# Fitting a helical minibinder to a putative NUDIX hydrolase

The target is a putative NUDIX hydrolase, or possibly one domain of it. Its site spans a helix, neighbouring strands and loops, and a proline-rich stretch near the C-terminus. An 88-residue minibinder meets this surface mainly through its helices 1 and 4.

Target sequence: MMVSLQASPAELPKTKLKVRKQSGCIPYRDKDGIRQVLLVKKLKKSAWWGFTKGGQEKHLDARENAAKECFEEAGVTGTCTKKIGTFEYEKDGMKQVVVMYAMEYLSQFDSWQEKHMRKRKWFTLPEARDKLSREHHKFLDAIKELPRKDSTPAFKIPKPKNLNAA

Starting binder sequence: SEEKRARAIRIIFKLFDIVKEVLNKSKDGKEFIEIMKEALEKYGDSPIAKKLLKYLSKNPSKDPDDVIVSILEMISEAYEELEKEKKQ

The two are predicted to dock like this:
């Protein structure tokens, strides 16, 4: 008998489709009275614009994790506030379940950890709608309805030169 | 440890939140420095909070934009050092 030995079913995933929890965010700002959102895109030719997001770390809450992923992936800082929804997709045989937050923008760095892997861009809401799949339009709708901040700080929002780009 | 790393990450991203909050409250650079120092004292156990307090205590009369940039860069450097210590 030349039948190969396989691991017992008990050593394989316990669910029919493994679930990986993720958290992500969409930075937004009001610039000259126009609301904008920040999207990211991998540097592959076939890549699409999307969101900063990543695997949920055990010891962080979802807003903390979303802020961390945004800082690493886009070099953008801000405050994650309202949960704006969830979405799911499949990758590598696993169901990804992503919780999304709106992020009130603070600043962006000229260099960041994943700059060589992704680009970032600010879009108006109509432009972002054109770049995103229809299932993601609900997040833009939620951001559109967020209150506007009436006053700017007394300071110009600074642009720090560098996260140690290495 | 995983717990120590997570606490450090929470503090780092809380500090970004605090910078944003203090900027929104402040009417000028002097008020920003005063409120920022008060907020940082609540995190006195943290090495990055101590470093920021020392910076603000020694040089409070600089251009406010330069102070804000320096704080943001010091917070980002703290995160980068945390991640380098984990990597080999």
């Amino acid at each position: 008998m030349m039948v190969s030995l396989q691991a017992s079913p008990a050593e394989l995933p316990k669910t029919k489709l493994k679930v990986r929890k993720q958290s992500g965010c969409i930075p937004y700002r009001d610039k000259d009275g126009i609301r904008q959102v920040l999207l990211v895109k991998k540097l592959k030719k076939s890549a699409w614009w999307g969101f900063t997001k990543g695997g949920q770390e055990k010891h962080l809450d979802a807003r903390e994790n979303a802020a961390k992923e945004c800082f690493e992936e886009a070099g953008v800082t801000g405050t994650c506030t309202k949960k704006i929804g969830t979405f799911e997709y499949e990758k590598d045989g696993m169901k990804q379940v992503v919780v999304m937050y709106a992020m009130e923008y603070l600043s962006q760095f000229d260099s960041w950890q994943e700059k060589h892997m992704r680009k970032r861009k600010w879009f108006t809401l109509p432009e972002a709608r054109d770049k995103l799949s229809r299932e993601h339009h609900k997040f833009l709708d939620a951001i559109k309805e967020l209150p506007r901040k009436d006053s700017t700080p007394a300071f110009k929002i600074p642009k720090p030169k560098n996260l140690n780009a290495a | 440890s995983e717990e120590k790393r997570a606490r450090a990450i929470r503090i780092i991203f809380k500090l970004f939140d605090i910078v944003k909050e203090v900027l929104n409250k402040s009417k000028d650079g002097k008020e920003f420095i005063e409120i920022m120092k008060e907020a940082l004292e609540k995190y006195g156990d943290s090495p990055i909070a101590k470093k920021l307090l020392k910076y603000l205590s020694k040089n409070p009369s600089k251009d406010p934009d330069d102070v804000i940039v320096s704080i943001l860069e010091m917070i980002s450097e703290a995160y980068e050092e945390l991640e380098k210590e984990k990597k080999q």

The structures and effects on binding all come from computation, so they are plausible guesses rather than measurements. Each design is compared with the current lead, which at first is the starting binder. Mutations are always in the binder.

## Around the target's helix

Would we miss a better binder by dropping the design with alanine in place of Ile9, isoleucine in place of Lys27, phenylalanine in place of Tyr79 and serine in place of Glu80? No, predicted binding falls sharply, and no reliable complex emerges. In the current lead, Ile9 rests on target Leu60 and Lys68, while Tyr79 hydrogen-bonds to target Glu72. Alanine offers less packing surface and phenylalanine lacks the hydroxyl, but neither can be blamed individually.

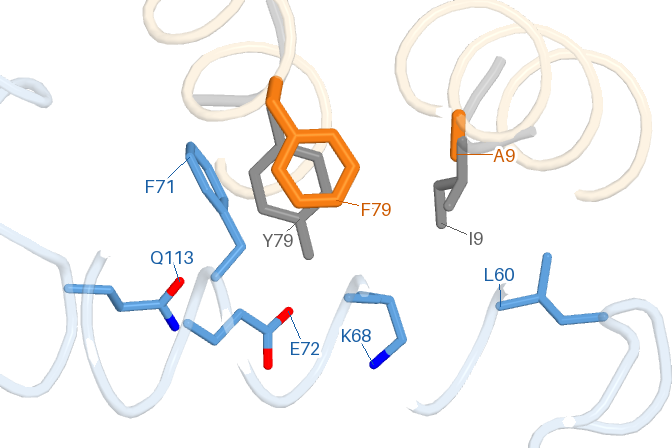
Phenylalanine in place of Tyr79 and alanine in place of Ile9, overlaid on the earlier pose near target Leu60, Lys68 and Glu72, with old side chains gray, new ones orange and target residues blue. Each close-up shows one of several predicted models, with close polar atoms joined by dashes; the text goes by what most predictions agree on, which may be fewer bonds.

Is threonine in place of Ser76 tolerated without loss of affinity? No, predicted affinity drops. Serine, on helix 4, sits against target Phe109 and Leu163, whereas threonine meets Phe109 and Phe71. Farther off, binder Lys20 trades its salt bridge with target Glu104 for a hydrogen bond to the target's Tyr105 backbone. The extra methyl may crowd this spot and shift the binder.

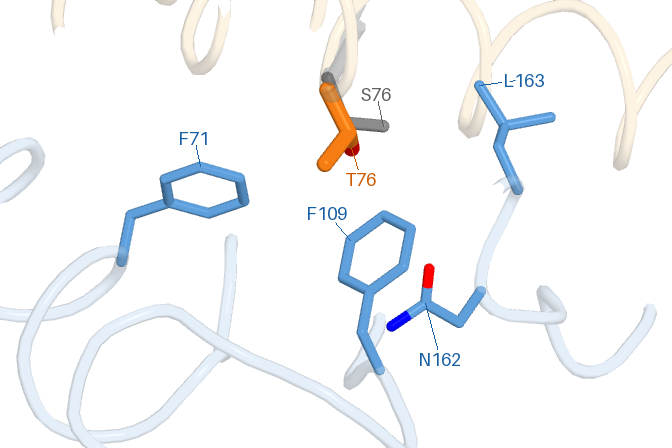
Threonine in place of Ser76, with target Phe71, Phe109 and Leu163.

Does tryptophan in place of Phe13 count as a gain, a loss or neutral? A predicted loss. Both rings lie on target Ala67, Lys68 and Phe71, but with tryptophan, binder Ile9 leaves target Lys68 and binder Phe16 leaves target Phe71. The larger ring probably props its neighbours away from the surface.

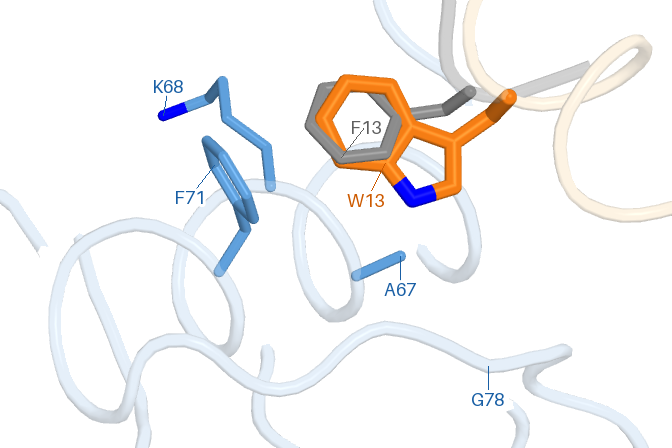
Tryptophan in place of Phe13, with target Ala67, Lys68 and Phe71.

## Helix 1 and the loop around target His59

If we introduce glutamate in place of Arg5, glutamine in place of Arg10, isoleucine in place of Val19 and phenylalanine in place of Lys27, should we expect improvement? No, expect a steep decline, with no trustworthy pose. In the current lead, Arg5 forms a salt bridge with target Glu57, and Arg10 lies against target Glu64. Reversing one charge and removing the other plausibly suits this acidic patch poorly, though the other mutations may contribute.

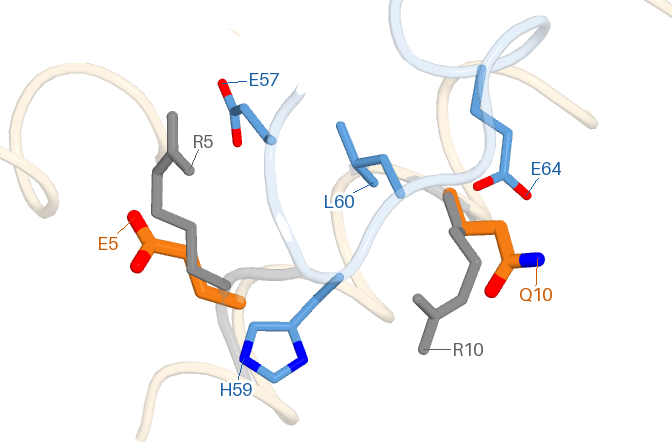
Glutamine in place of Arg10 and glutamate in place of Arg5, overlaid on the earlier pose near target Glu57, His59 and Glu64.

Does lysine in place of Arg10 raise binding? It doesn't; predicted binding is flat. Lysine preserves the hydrogen bond to the backbone of target His59, and adds packing on target Leu60 and a salt bridge with Glu64. Either long, positive side chain seems to serve, so the current lead keeps arginine.

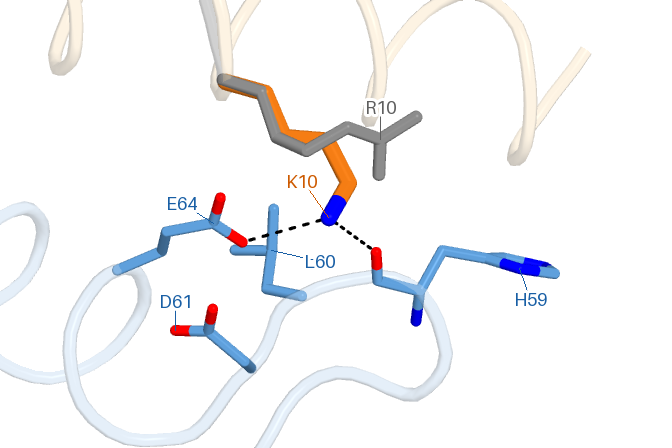
Lysine in place of Arg10, with target His59, Leu60 and Glu64.

Would passing over leucine in place of Ala6 cost us a better binder? No, binding is predicted to decline. Leucine touches target His59 just as alanine does, and binder Glu73 gains packing on target Lys161. However, binder Arg5 loses its bridge to target Glu57, and binder Ile9 slips off target Lys68. The added bulk may wedge this end of helix 1 outward.

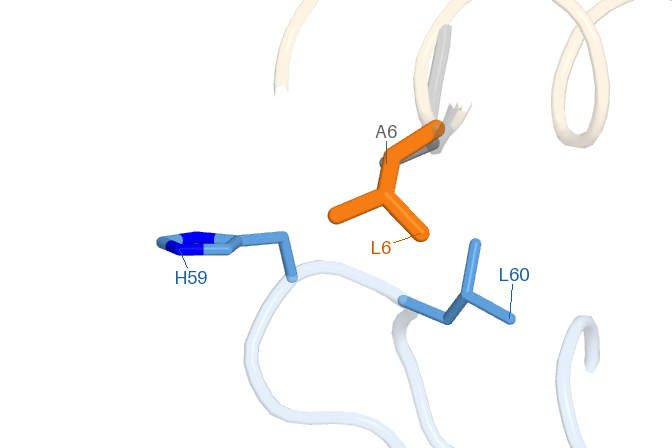
Leucine in place of Ala6, with target His59 and Leu60.

## The aromatic patch and the far end of helix 4

Can the binder tolerate isoleucine in place of Glu2, lysine in place of Arg5, glutamine in place of Phe13 and valine in place of Glu73? No, predicted affinity is far lower, and the binder cannot be placed with confidence. Polar glutamine is a plausible culprit, since it replaces the ring lying on target Ala67, Lys68 and Phe71. Valine also cannot reproduce the side-chain hydrogen bonding available to Glu73, which bonds to the target's Lys161 backbone. The effects cannot be separated.

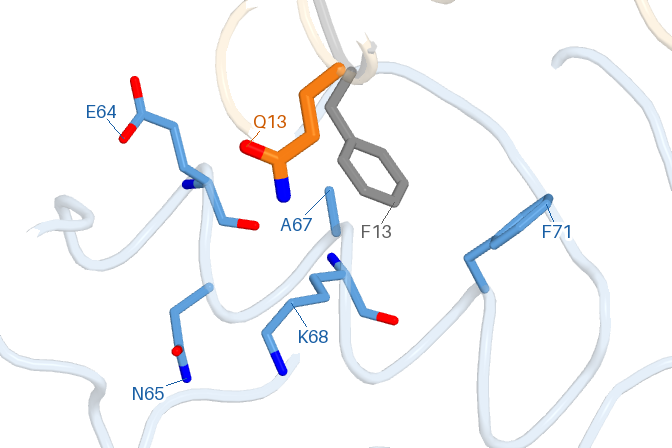
Glutamine in place of Phe13, overlaid on the earlier pose near target Ala67, Lys68 and Phe71.

How should we label leucine in place of Phe13, lysine in place of Phe16, isoleucine in place of Phe32 and tryptophan in place of Tyr79: gain, loss or neutral? A large predicted loss, without a dependable pose. In the current lead, Phe13, Phe16 and Tyr79 surround target Phe71, and Phe32 meets target Phe155. Removing rings, enlarging another and putting a charge on a hydrophobic face could each disturb the fit.

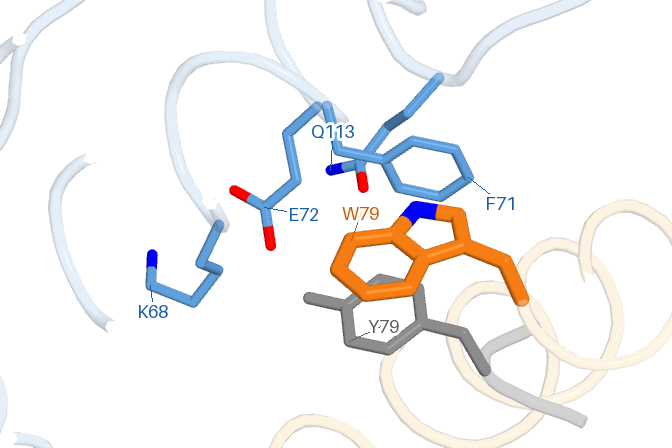
Tryptophan in place of Tyr79, with target Lys68, Phe71 and Glu72.

Should we expect arginine in place of Glu80 to improve the binder? No, expect no meaningful change. Glutamate rests against target Asn164, while arginine only grazes target Gln113 and Leu163. Tolerance of a charge reversal suggests that little depends on this position.

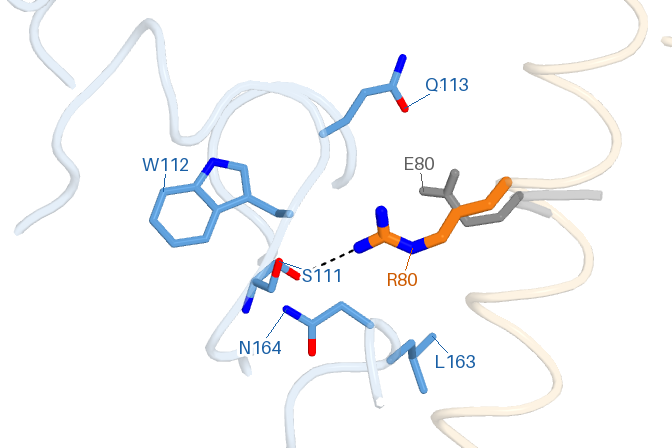
Arginine in place of Glu80, with target Gln113, Leu163 and Asn164.

## Along the target's tail and strands

Does glycine in place of Ser76 raise binding? It does in the prediction, and this design becomes the current lead. Glycine gives up serine's packing on target Phe109 and only brushes target Phe71 and Leu163, while binder Glu80 settles against Leu163. Glycine usually destabilizes a helix, but its advantage over serine, and serine's over threonine, suggests that space is tight here.

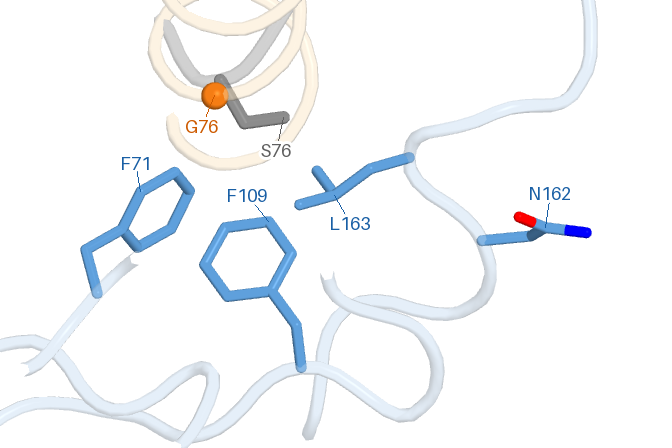
Glycine in place of Ser76, with target Phe71, Phe109 and Leu163.

Would leaving out glutamate in place of Asp65 mean missing a better binder? Yes, it is predicted to bind better, and it joins Gly76 in the current lead. Aspartate touches target Pro158. Glutamate keeps that contact, reaches target Lys156 and hydrogen-bonds to its backbone, probably thanks to its extra methylene. Binder Ile68 also gains target Ile157, and binder Glu80 exchanges target Leu163 for a hydrogen bond to Gln113.

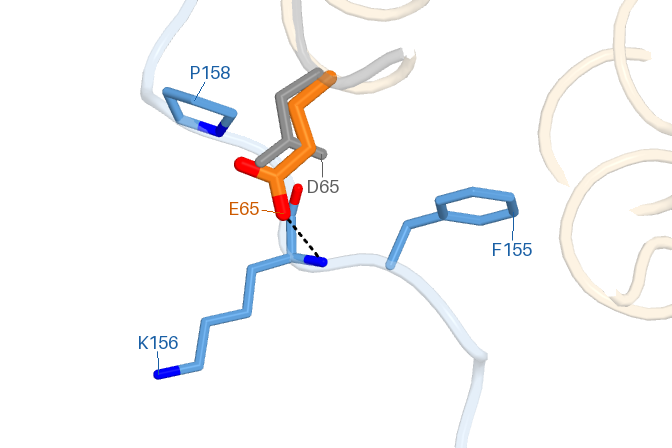
Glutamate in place of Asp65, with target Phe155, Lys156 and Pro158.

Does affinity survive threonine in place of Phe16, alanine in place of Ile68, phenylalanine in place of Leu72 and aspartate in place of Glu81? No, predicted affinity plunges, and the pose is unreliable. In the current lead, Phe16 covers target Thr77, Leu106 and Phe109, Ile68 meets target Phe155 and Ile157, and Leu72 meets target Pro160. Shrinking the first two while enlarging the third may spoil this hydrophobic fit.

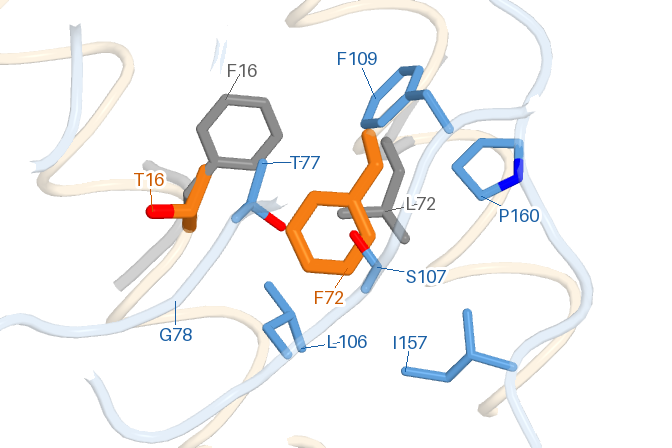
Phenylalanine in place of Leu72 and threonine in place of Phe16, overlaid on the earlier pose near target Thr77, Leu106, Phe109 and Pro160.

Is alanine in place of Phe16 a gain, a loss or neutral? A large predicted loss, again with no credible pose. A methyl group cannot span target Thr77, Leu106 and Phe109 as the ring does. This lone mutation marks Phe16 as a likely anchor, and its removal could also explain the designs carrying lysine or threonine there.

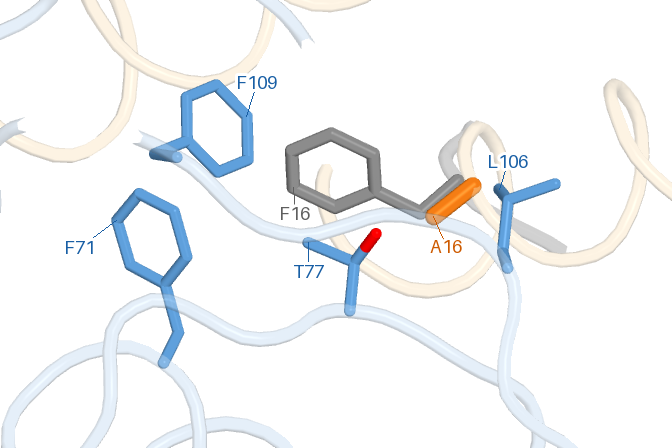
Alanine in place of Phe16, with target Thr77, Leu106 and Phe109.

If we introduce glutamate in place of Asp17, threonine in place of Asp28, valine in place of Ile68 and alanine in place of Val69, should the binder improve? No, expect about the same binding. Glu17 still touches target Thr79 but loses the hydrogen bond, and position 28 remains peripheral. Val68 keeps target Phe155 and exchanges Ile157 for Pro158, while Ala69 keeps target Pro158 but loses Pro160. The tail seems to accept modest trimming, although gains and losses could be cancelling. None of these mutations is carried forward from this design.

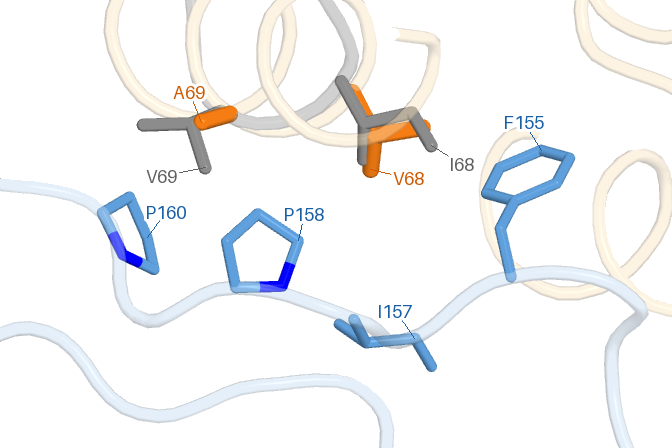
Valine in place of Ile68 and alanine in place of Val69, with target Phe155, Ile157, Pro158 and Pro160.

Do lysine in place of Glu3, glutamate in place of Asp17, leucine in place of Lys20 and tyrosine in place of Asn24 raise binding? They do, as modelled, and all four enter the current lead. Lys3 lies closer against target His59. Glu17 trades the hydrogen bond to target Thr79 for a salt bridge with target Arg63. Leu20 gives up the bridge to target Glu104 but still packs there and on Leu106. Tyr24 lies on target Lys149 and Pro153, where asparagine only skimmed the proline. Broader nonpolar contact may help, but the credit belongs to the group, especially as Glu17 also appears in the preceding, neutral design.

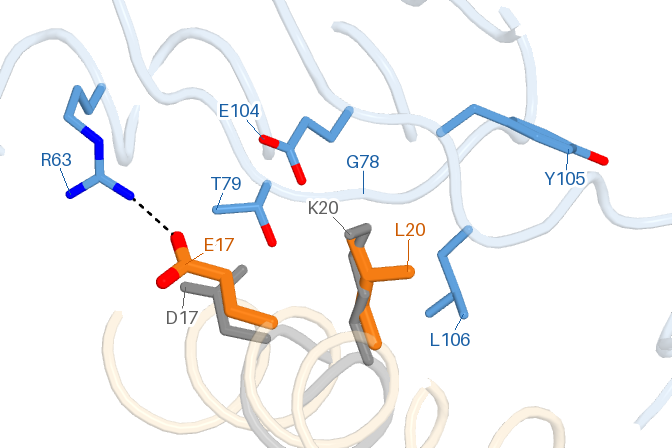
Leucine in place of Lys20 and glutamate in place of Asp17, with target Arg63, Thr79, Glu104 and Leu106.

Would we lose a better binder by setting aside valine in place of Glu80? No, it is predicted to bind about the same, and glutamate stays. Valine keeps contact with target Asn164 but loses the hydrogen bonds to target Gln113 and Asn162. Those bonds may add little because water can satisfy the same groups.

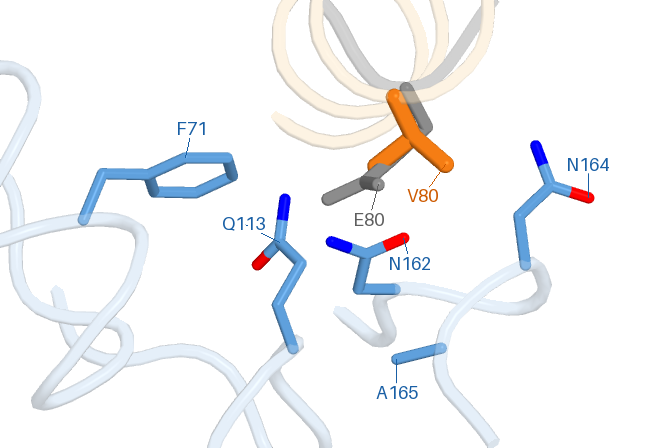
Valine in place of Glu80, with target Gln113, Asn162 and Asn164.

## What this target wants from a binder

The best design carries Lys3, Glu17, Leu20, Tyr24, Glu65 and Gly76. It is predicted to bind far better than the starting binder, with a confidently modelled interface.

Final binder sequence: SEKKRARAIRIIFKLFEIVLEVLYKSKDGKEFIEIMKEALEKYGDSPIAKKLLKYLSKNPSKDPEDVIVSILEMIGEAYEELEKEKKQ

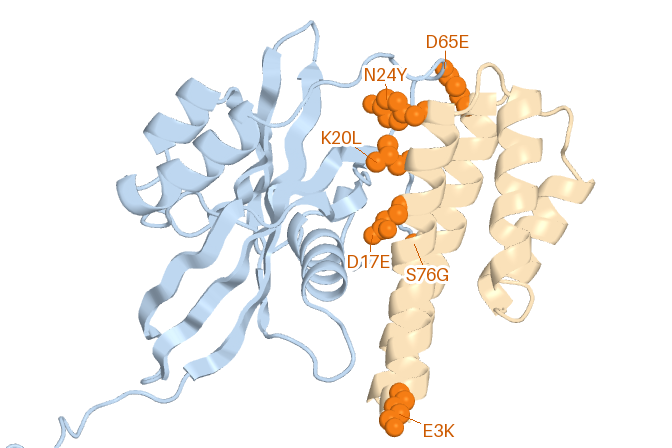
The whole final complex, with the target pale blue, the binder pale orange and side chains that differ from the start as orange spheres.

The predictions favor a hydrophobic centre on helix 1, with binder Phe16 over target Thr77, Leu106 and Phe109, and binder Phe13 against target Phe71. Binder Ile9 and Tyr79 flank this centre, and nonpolar residues at 68, 69 and 72 follow the target's tail, though none of these is tested alone.

Around that core, they favor small residues at binder positions 6 and 76, and a glutamate at 65 long enough to reach the target's Lys156 backbone. Positive side chains at 5 and 10 complement target Glu57 and Glu64, while Lys3, Glu17, Leu20 and Tyr24 are favored as a set. Position 80 accepts acidic, basic or nonpolar residues.

The modelled results argue against removing the ring at 16, enlarging the ring at 13, or adding bulk at 6 or 76, where a bigger side chain appears to cost contacts elsewhere.